Q: What chemical problem does this site pose?

A: The target, a cupin domain-containing protein from Bacteroidota annotated as an (S)-ureidoglycine aminohydrolase, presents strands rich in aromatic side chains, with charged residues among them and in nearby loops. A helical minibinder has to cover those rings while accommodating the charges. All structures and outcomes here are computed predictions, with no binding measured experimentally.

Q: The target sequence is: MNKIFINKNIDAEKLDKIKKWPIWEKDVSHFSISYEYTEECYIIEGRVMIECEGEIYHLEPGDFVRIDKGLSCIWDIKEKVRKYYDYIK

The 76-residue binder starts as: SAEERFLRRMLRLLRRYKASSDPGRRERLVRRMRREVRRYMRRNGITDVREVRRLLQQKAMANYQMAIHEVFAGLD

Co-folded model of the target and the binder:
Amino acid sequence: MNKIFINKNIDAEKLDKIKKWPIWEKDVSHFSISYEYTEECYIIEGRVMIECEGEIYHLEPGDFVRIDKGLSCIWDIKEKVRKYYDYIK
Amino acid sequence: SAEERFLRRMLRLLRRYKASSDPGRRERLVRRMRREVRRYMRRNGITDVREVRRLLQQKAMANYQMAIHEVFAGLD
Repeated sequence: MNKIFINKNIDAEKLDKIKKWPIWEKDVSHFSISYEYTEECYIIEGRVMIECEGEIYHLEPGDFVRIDKGLSCIWDIKEKVRKYYDYIK
Repeated sequence: SAEERFLRRMLRLLRRYKASSDPGRRERLVRRMRREVRRYMRRNGITDVREVRRLLQQKAMANYQMAIHEVFAGLD
């Protein structure tokens, strides 16, 4: 089942592994993205609203997010975002 | 500028990647993009691949970010 999962309290061991991922940054902006691969990311800073299939999700620092492949989402970045990110093929 | 020419070449290759669903062609395009990154770094005295990744991430459309991730995974 294709969906977005948000975990607001990942443990320290998982975060240590995530900190080895590359960082992505984006200033205030609004864009669409279609996921050919699942994205996993951890929000370091910023404030983001994601709309996906009619549902709205608010992301903030400390959130771990998984966005399943097959989804099309709109990102509305309210404050400059920095995140660790990875794609699962 | 050297940066502008590099971006133009990379964006063209990223468009080809997105336009193809063939894994073999995508793999060849990724290898070509990696060569372009290495060449750009060498010619311009850039030693930190993260500078080049950030540049491309900022200039490329959101739908290209998966390809960019793949390109740079093989450069470190």

Each trial edits the best binder so far, the parent sequence, and is compared with it. The first changes Arg53 to Lys and Arg54 to Val in helix 3. Arg53 rests on target Pro22, and Arg54 grazes target Glu25. What happens?

A: The pair is predicted to be strongly deleterious. No reliable bound arrangement emerges, so there are no new contacts to interpret, and neither edit can be singled out.

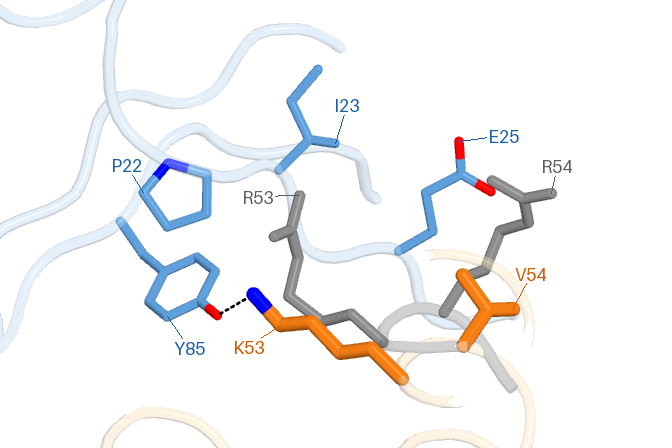
Arg53 to Lys and Arg54 to Val near target Pro22, Ile23, Glu25 and Tyr85, with old side chains gray, new ones orange and target residues blue. Throughout, dashed lines are the polar contacts of just the one model drawn; the discussion ignores those that don't recur across predictions.

Q: What about Arg54 to Lys alone, beside target Glu25?

A: This is predicted to be neutral, and the parent sequence stays. Lys54 forms a salt bridge with Glu25, but an exposed ion pair competes with water, which may be why it adds little.

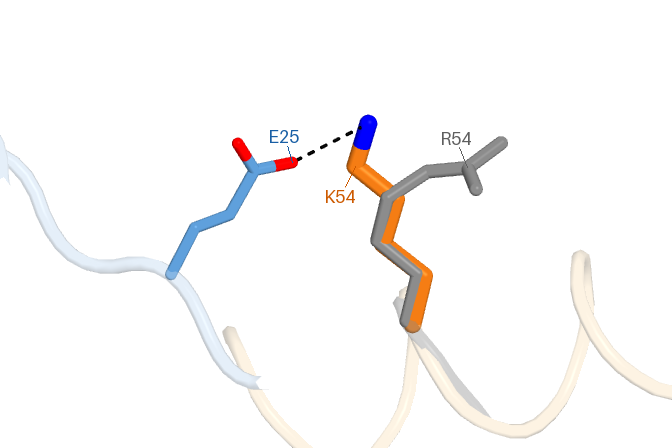
Arg54 to Lys beside target Glu25.

Q: Next come Ala60 to Leu in a loop, and Ala62 to Val, His69 to Trp and Glu70 to Trp in helix 4. Ala60 has no stable contact, and Ala62 touches target Phe31 and Ile33. His69 lies against target Tyr85, Asp86 and Tyr87, hydrogen bonding to Asp86, while Glu70 pairs with target Lys89.

A: Together they are predicted to be beneficial, and all four carry forward. Trp69 keeps the histidine's partners and adds target Tyr37 and Lys89. Trp70 leans on Lys89, Val62 retains alanine's contacts, and Leu60 remains free. Broader aromatic packing plausibly outweighs the lost salt bridge and two lost hydrogen bonds to the target backbone, though no edit is isolated.

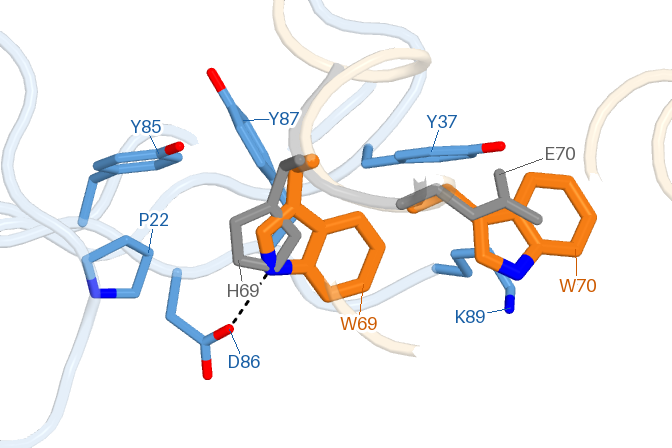
His69 to Trp and Glu70 to Trp near target Tyr37, Tyr85, Asp86, Tyr87 and Lys89.

Q: Now take Arg53 to Lys, Val62 to Ile, Asn63 to Arg and Met66 to Tyr. Arg53 brushes target Pro22 and Tyr85, Val62 touches Phe31 and Ile33, and Asn63 has no lasting partner. Met66, in helix 4, spans target Ile33, Tyr35, Glu36, Tyr37 and Tyr87.

A: The prediction is strongly deleterious, with no trustworthy placement of the binder. Three side chains grow at once, so crowding is possible, but the cause is unresolved.

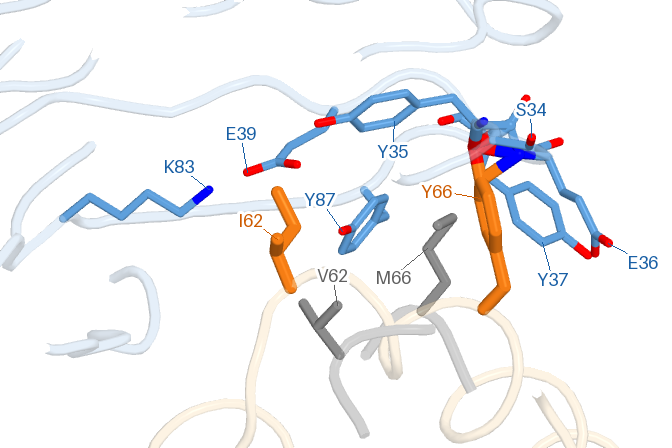
Met66 to Tyr and Val62 to Ile near target Tyr35, Glu36, Tyr37 and Tyr87.

Q: How do Tyr17 to Phe and Trp69 to Ala fare? Tyr17, in helix 1, hydrogen bonds to target Tyr37, and Trp69 reaches five target residues.

A: They are predicted to be strongly deleterious. Phe17 lacks the hydroxyl and only skims Tyr37, while Ala69 keeps just Tyr87. Losing the broad indole surface probably matters, although the missing hydroxyl may contribute.

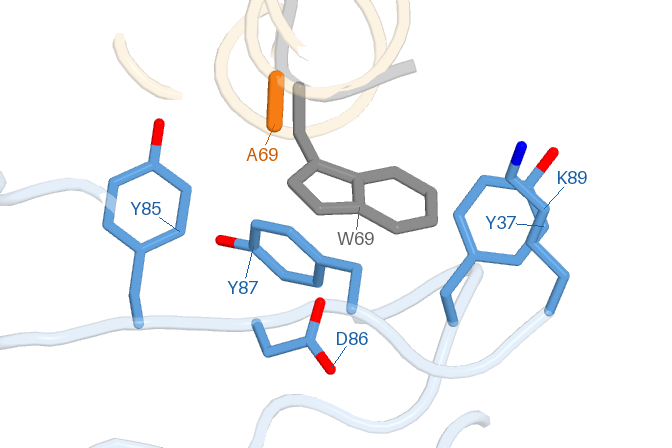
Trp69 to Ala near target Tyr37, Tyr85, Asp86, Tyr87 and Lys89.

Q: And Val62 to Leu, where valine sits against target Phe31 and Ile33?

A: That single edit is predicted to be strongly deleterious. Leu62 keeps Phe31 but exchanges Ile33 for target Trp24 and Lys26. Both side chains are hydrophobic, so the likely issue is shape: leucine's longer reach may disturb how the helix sits.

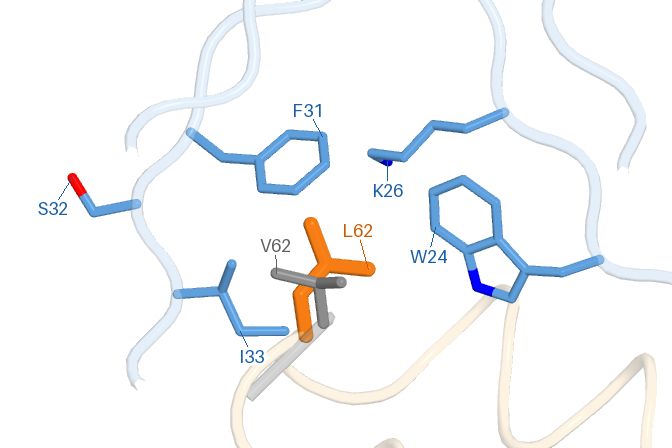
Val62 to Leu near target Trp24, Lys26, Phe31 and Ile33.

Q: What of Val30 to Ala in helix 2 and Met61 to Ser in the loop before helix 4? Neither has a steady target partner.

A: The combination is predicted to be beneficial and enters the parent sequence. Neither new residue engages the target, and binder Lys18 loses its salt bridge to target Glu36. The contacts do not explain the gain; an effect on the binder's own fold is conceivable.

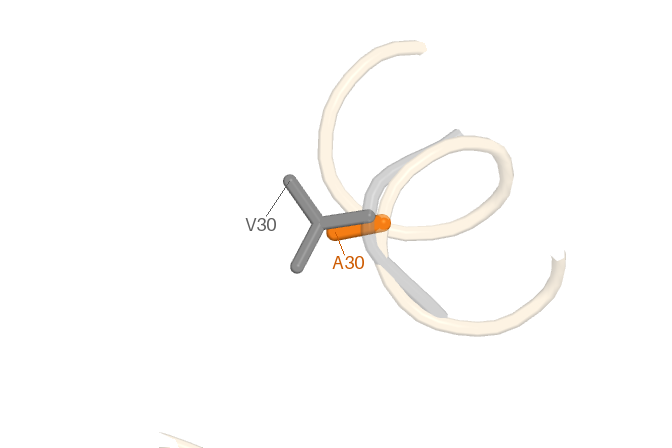
Val30 to Ala, with no target residue close enough to be drawn.

Q: The next edits are Arg26 to Asn and Met66 to Phe. Binder Arg26, in helix 2, pairs with target Glu36, and Met66 still stretches from target Ile33 to Tyr87.

A: These are predicted to be deleterious. Asn26 loses the salt bridge, although Lys18 regains its own. Phe66 touches target Tyr37, Tyr87 and Lys89 but leaves Ile33, Tyr35 and Glu36, and hydrogen bonds from Tyr17 and Trp69 disappear. A rigid ring may follow this surface less well than flexible methionine.

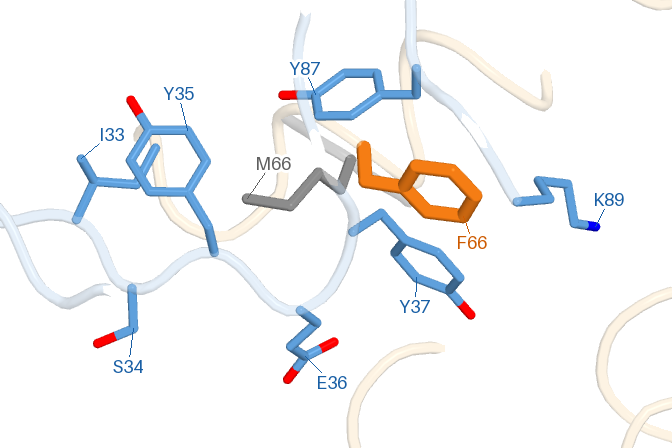
Met66 to Phe near target Ile33, Tyr35, Glu36, Tyr37, Tyr87 and Lys89.

Q: Consider Tyr17 to Val, Lys18 to Thr, Val62 to Glu and Gln65 to Phe. Tyr17 bonds to target Tyr37, Lys18 grazes Glu36, and Val62 now rests on target Lys26 and Phe31. Gln65, in helix 4, both packs against and hydrogen bonds to target Trp24 and Tyr87.

A: This set is predicted to be strongly deleterious, and the binder's position becomes uncertain. It removes hydrogen-bonding groups and puts a charge beside Phe31, either of which could be costly.

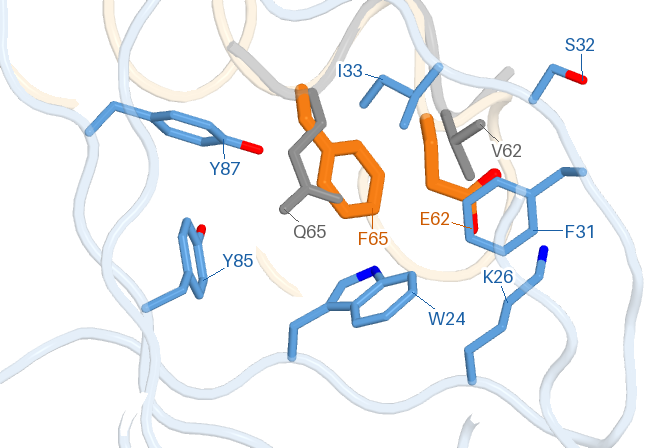
Val62 to Glu and Gln65 to Phe near target Trp24, Lys26, Phe31 and Tyr87.

Q: What about Leu60 to Phe, Val62 to Asp, Trp69 to His and Trp70 to Glu? Leu60 is free, Val62 touches target Lys26 and Phe31, Trp69 covers three target tyrosines, and both tryptophans meet Lys89.

A: A strongly deleterious result is predicted. Phe60 finds no partner, and His69 gives up Tyr37 and Lys89. Salt bridges form from Asp62 to Lys26, Glu70 to Lys89 and Lys18 to Glu36, yet they apparently cannot replace the hydrophobic packing.

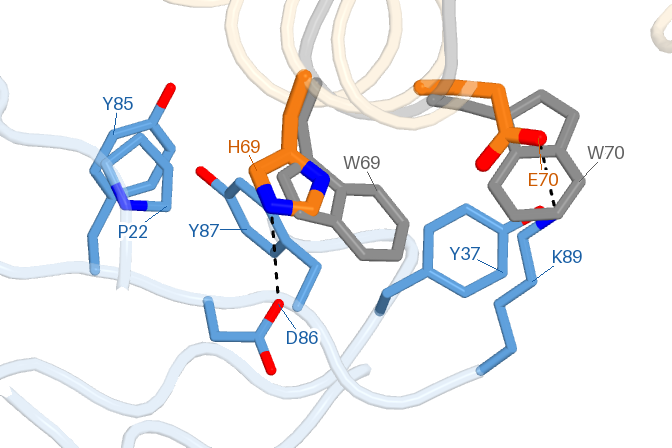
Trp69 to His and Trp70 to Glu near target Tyr37, Tyr85, Tyr87 and Lys89.

Q: And Arg53 to Lys by itself, where arginine lightly touches target Pro22 and Tyr85?

A: It is predicted to be strongly deleterious. Lys53 makes the same faint contacts, while Trp69 loses its hydrogen bond to target Asp86. That hardly explains so large an effect, but positive charge alone seems insufficient here. This edit may also account for the two earlier trials containing it.

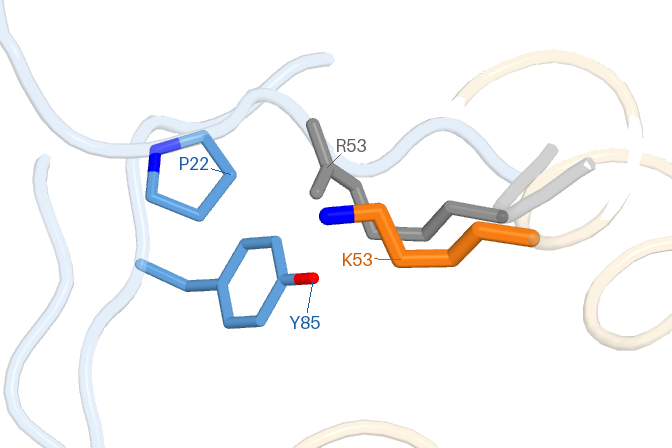
Arg53 to Lys near target Pro22 and Tyr85.

Q: Next are Tyr17 to Phe and Met66 to Trp, whose old side chains both contact target Tyr37, with Met66 extending to Ile33 and Tyr35.

A: The two are predicted to be strongly deleterious, despite some contacts gained elsewhere. Phe17 disengages, Trp66 keeps only Glu36, Tyr37 and Tyr87, and Trp69 leaves Tyr37. Weakened packing around that tyrosine is a plausible cause.

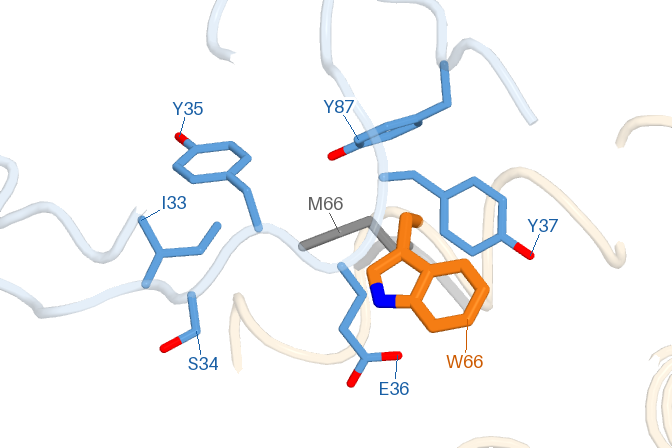
Met66 to Trp near target Ile33, Tyr35, Glu36, Tyr37 and Tyr87.

Q: What does Ala73 to Lys do? This helix 4 alanine has no stable target contact.

A: It is predicted to be beneficial and joins the parent sequence. Lys73, one turn beyond Trp69, forms a salt bridge with target Asp86. It probably helps by adding a charge partner without sacrificing any packing.

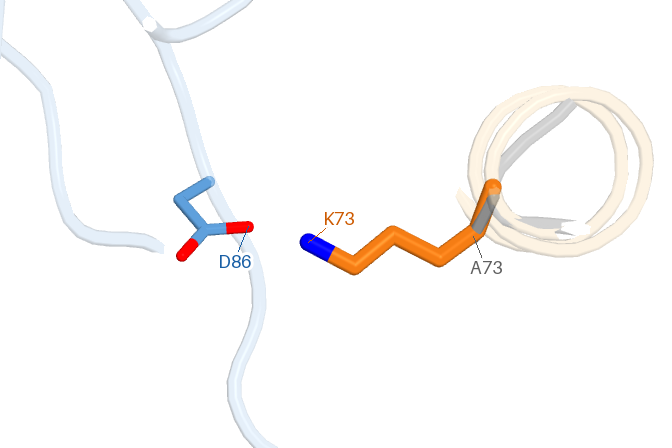
Ala73 to Lys beside target Asp86.

Q: And Arg53 to Ala, at the edge of target Pro22 and Tyr85?

A: The edit is predicted to be deleterious, though less so than lysine. Ala53 loses both light contacts. Arginine's flat guanidinium group may offer something neither replacement does, but the contacts leave their order unexplained.

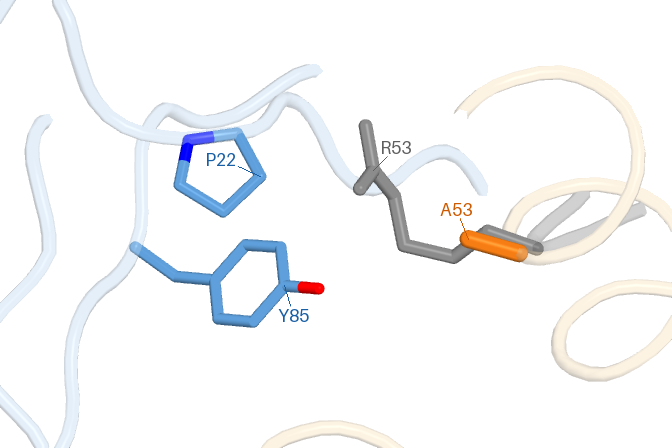
Arg53 to Ala near target Pro22 and Tyr85.

Q: Now take Gln57 to Ile and Met66 to Val. Gln57, in helix 3, lies on target Trp24 and hydrogen bonds to Tyr85, while Met66 has its five target partners.

A: Here the prediction is strongly deleterious. Ile57 keeps Trp24 and makes a backbone hydrogen bond to target Lys26, but loses Tyr85. Val66 reaches only Tyr37 and Tyr87, and contacts from Tyr17 and Trp69 fall away. These branched side chains probably lack the necessary reach and, at 57, the polarity.

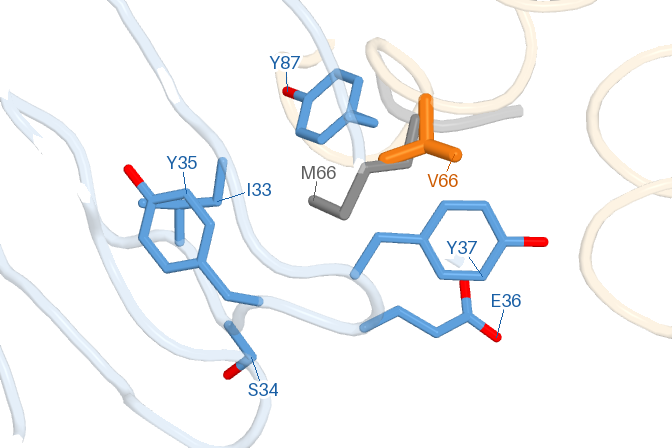
Met66 to Val near target Ile33, Tyr35, Glu36, Tyr37 and Tyr87.

Q: How about Arg53 to Trp with Gln57 to Val? Arg53 skims target Pro22 and Tyr85, and Gln57 links Trp24 and Tyr85.

A: That pairing is predicted to be strongly deleterious. Trp53 settles on Pro22 and hydrogen bonds to Tyr85, Val57 keeps only Trp24, and Trp69 leaves Tyr85. Supplying the bond from another position seems not to compensate.

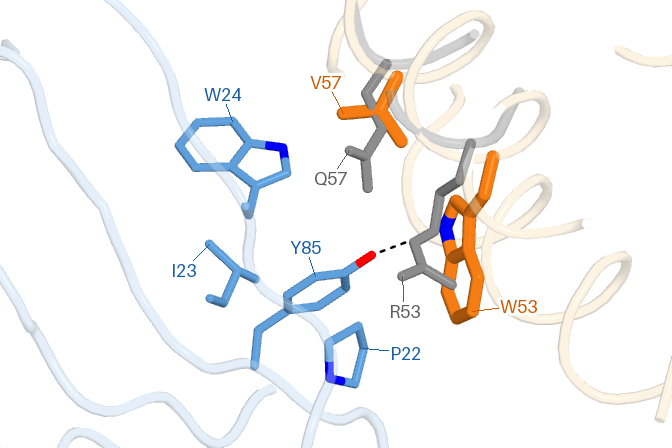
Gln57 to Val and Arg53 to Trp near target Pro22, Trp24 and Tyr85.

Q: Consider Val62 to Trp, Gln65 to Lys, Met66 to Gln and Lys73 to Arg. The old residues contact, respectively, target Lys26 and Phe31, Trp24 and Tyr87, the patch around Tyr37, and Asp86.

A: They are predicted to be strongly deleterious, leaving no dependable model of the complex. Bulk at 62 or altered polarity at 65 and 66 could be responsible, but the effects cannot be separated.

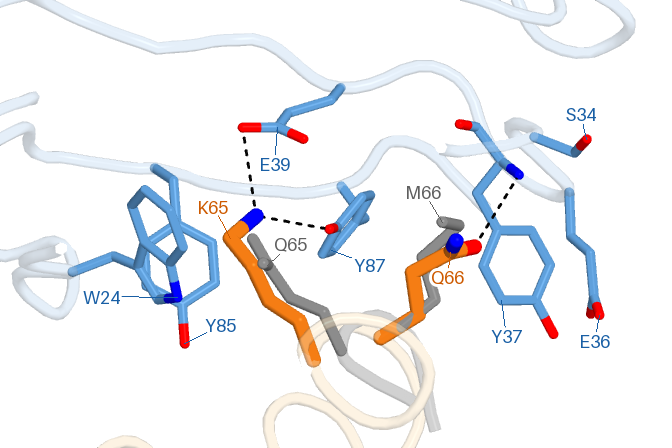
Met66 to Gln and Gln65 to Lys near target Trp24, Tyr37, Tyr85 and Tyr87.

Q: What about Gln57 to Phe alone, between target Trp24 and Tyr85?

A: This is predicted to be strongly deleterious. Phe57 lies against both rings but cannot hydrogen bond to Tyr85, and Gln65 loses its packing against target Tyr87. As with isoleucine and valine, the missing amide is a likely cause.

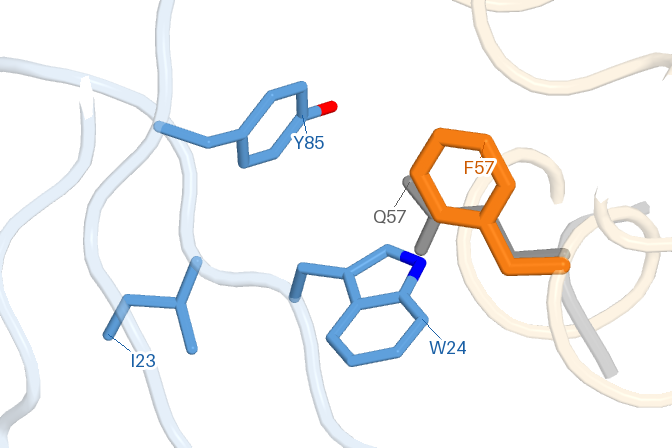
Gln57 to Phe near target Ile23, Trp24 and Tyr85.

Q: Which design is best overall?

A: The one completed by Ala73 to Lys, which also carries Val30 to Ala, Ala60 to Leu, Met61 to Ser, Ala62 to Val, His69 to Trp and Glu70 to Trp. It is predicted to be far better than the start, with a confidently modelled interface.

Its sequence is: SAEERFLRRMLRLLRRYKASSDPGRRERLARRMRREVRRYMRRNGITDVREVRRLLQQKLSVNYQMAIWWVFKGLD

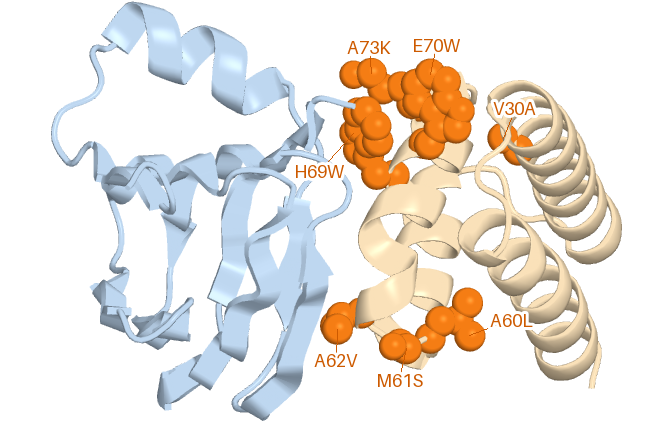
The final complex, with the target pale blue, the binder pale orange and side chains that differ from the start as orange spheres.

Q: What does this target want from a binder?

A: The predictions favor an interface carried by helix 4: compact Val62 against target Phe31, flexible Met66 across Ile33, Tyr35, Tyr37 and Tyr87, and broad Trp69 over the tyrosines, with Trp70 against Lys89. They favor glutamines at 57 and 65, which combine packing with hydrogen bonds, plus Tyr17 bonding to target Tyr37. Lys73 and binder Arg26 pair with target Asp86 and Glu36. Support is most direct at 57, 62 and 73, and for keeping Arg53, since the other interface positions change only in combination.

They argue against enlarging Val62, shrinking Trp69, replacing Met66 with rings or short branches, making position 57 purely hydrophobic, and trading hydrophobic packing for salt bridges.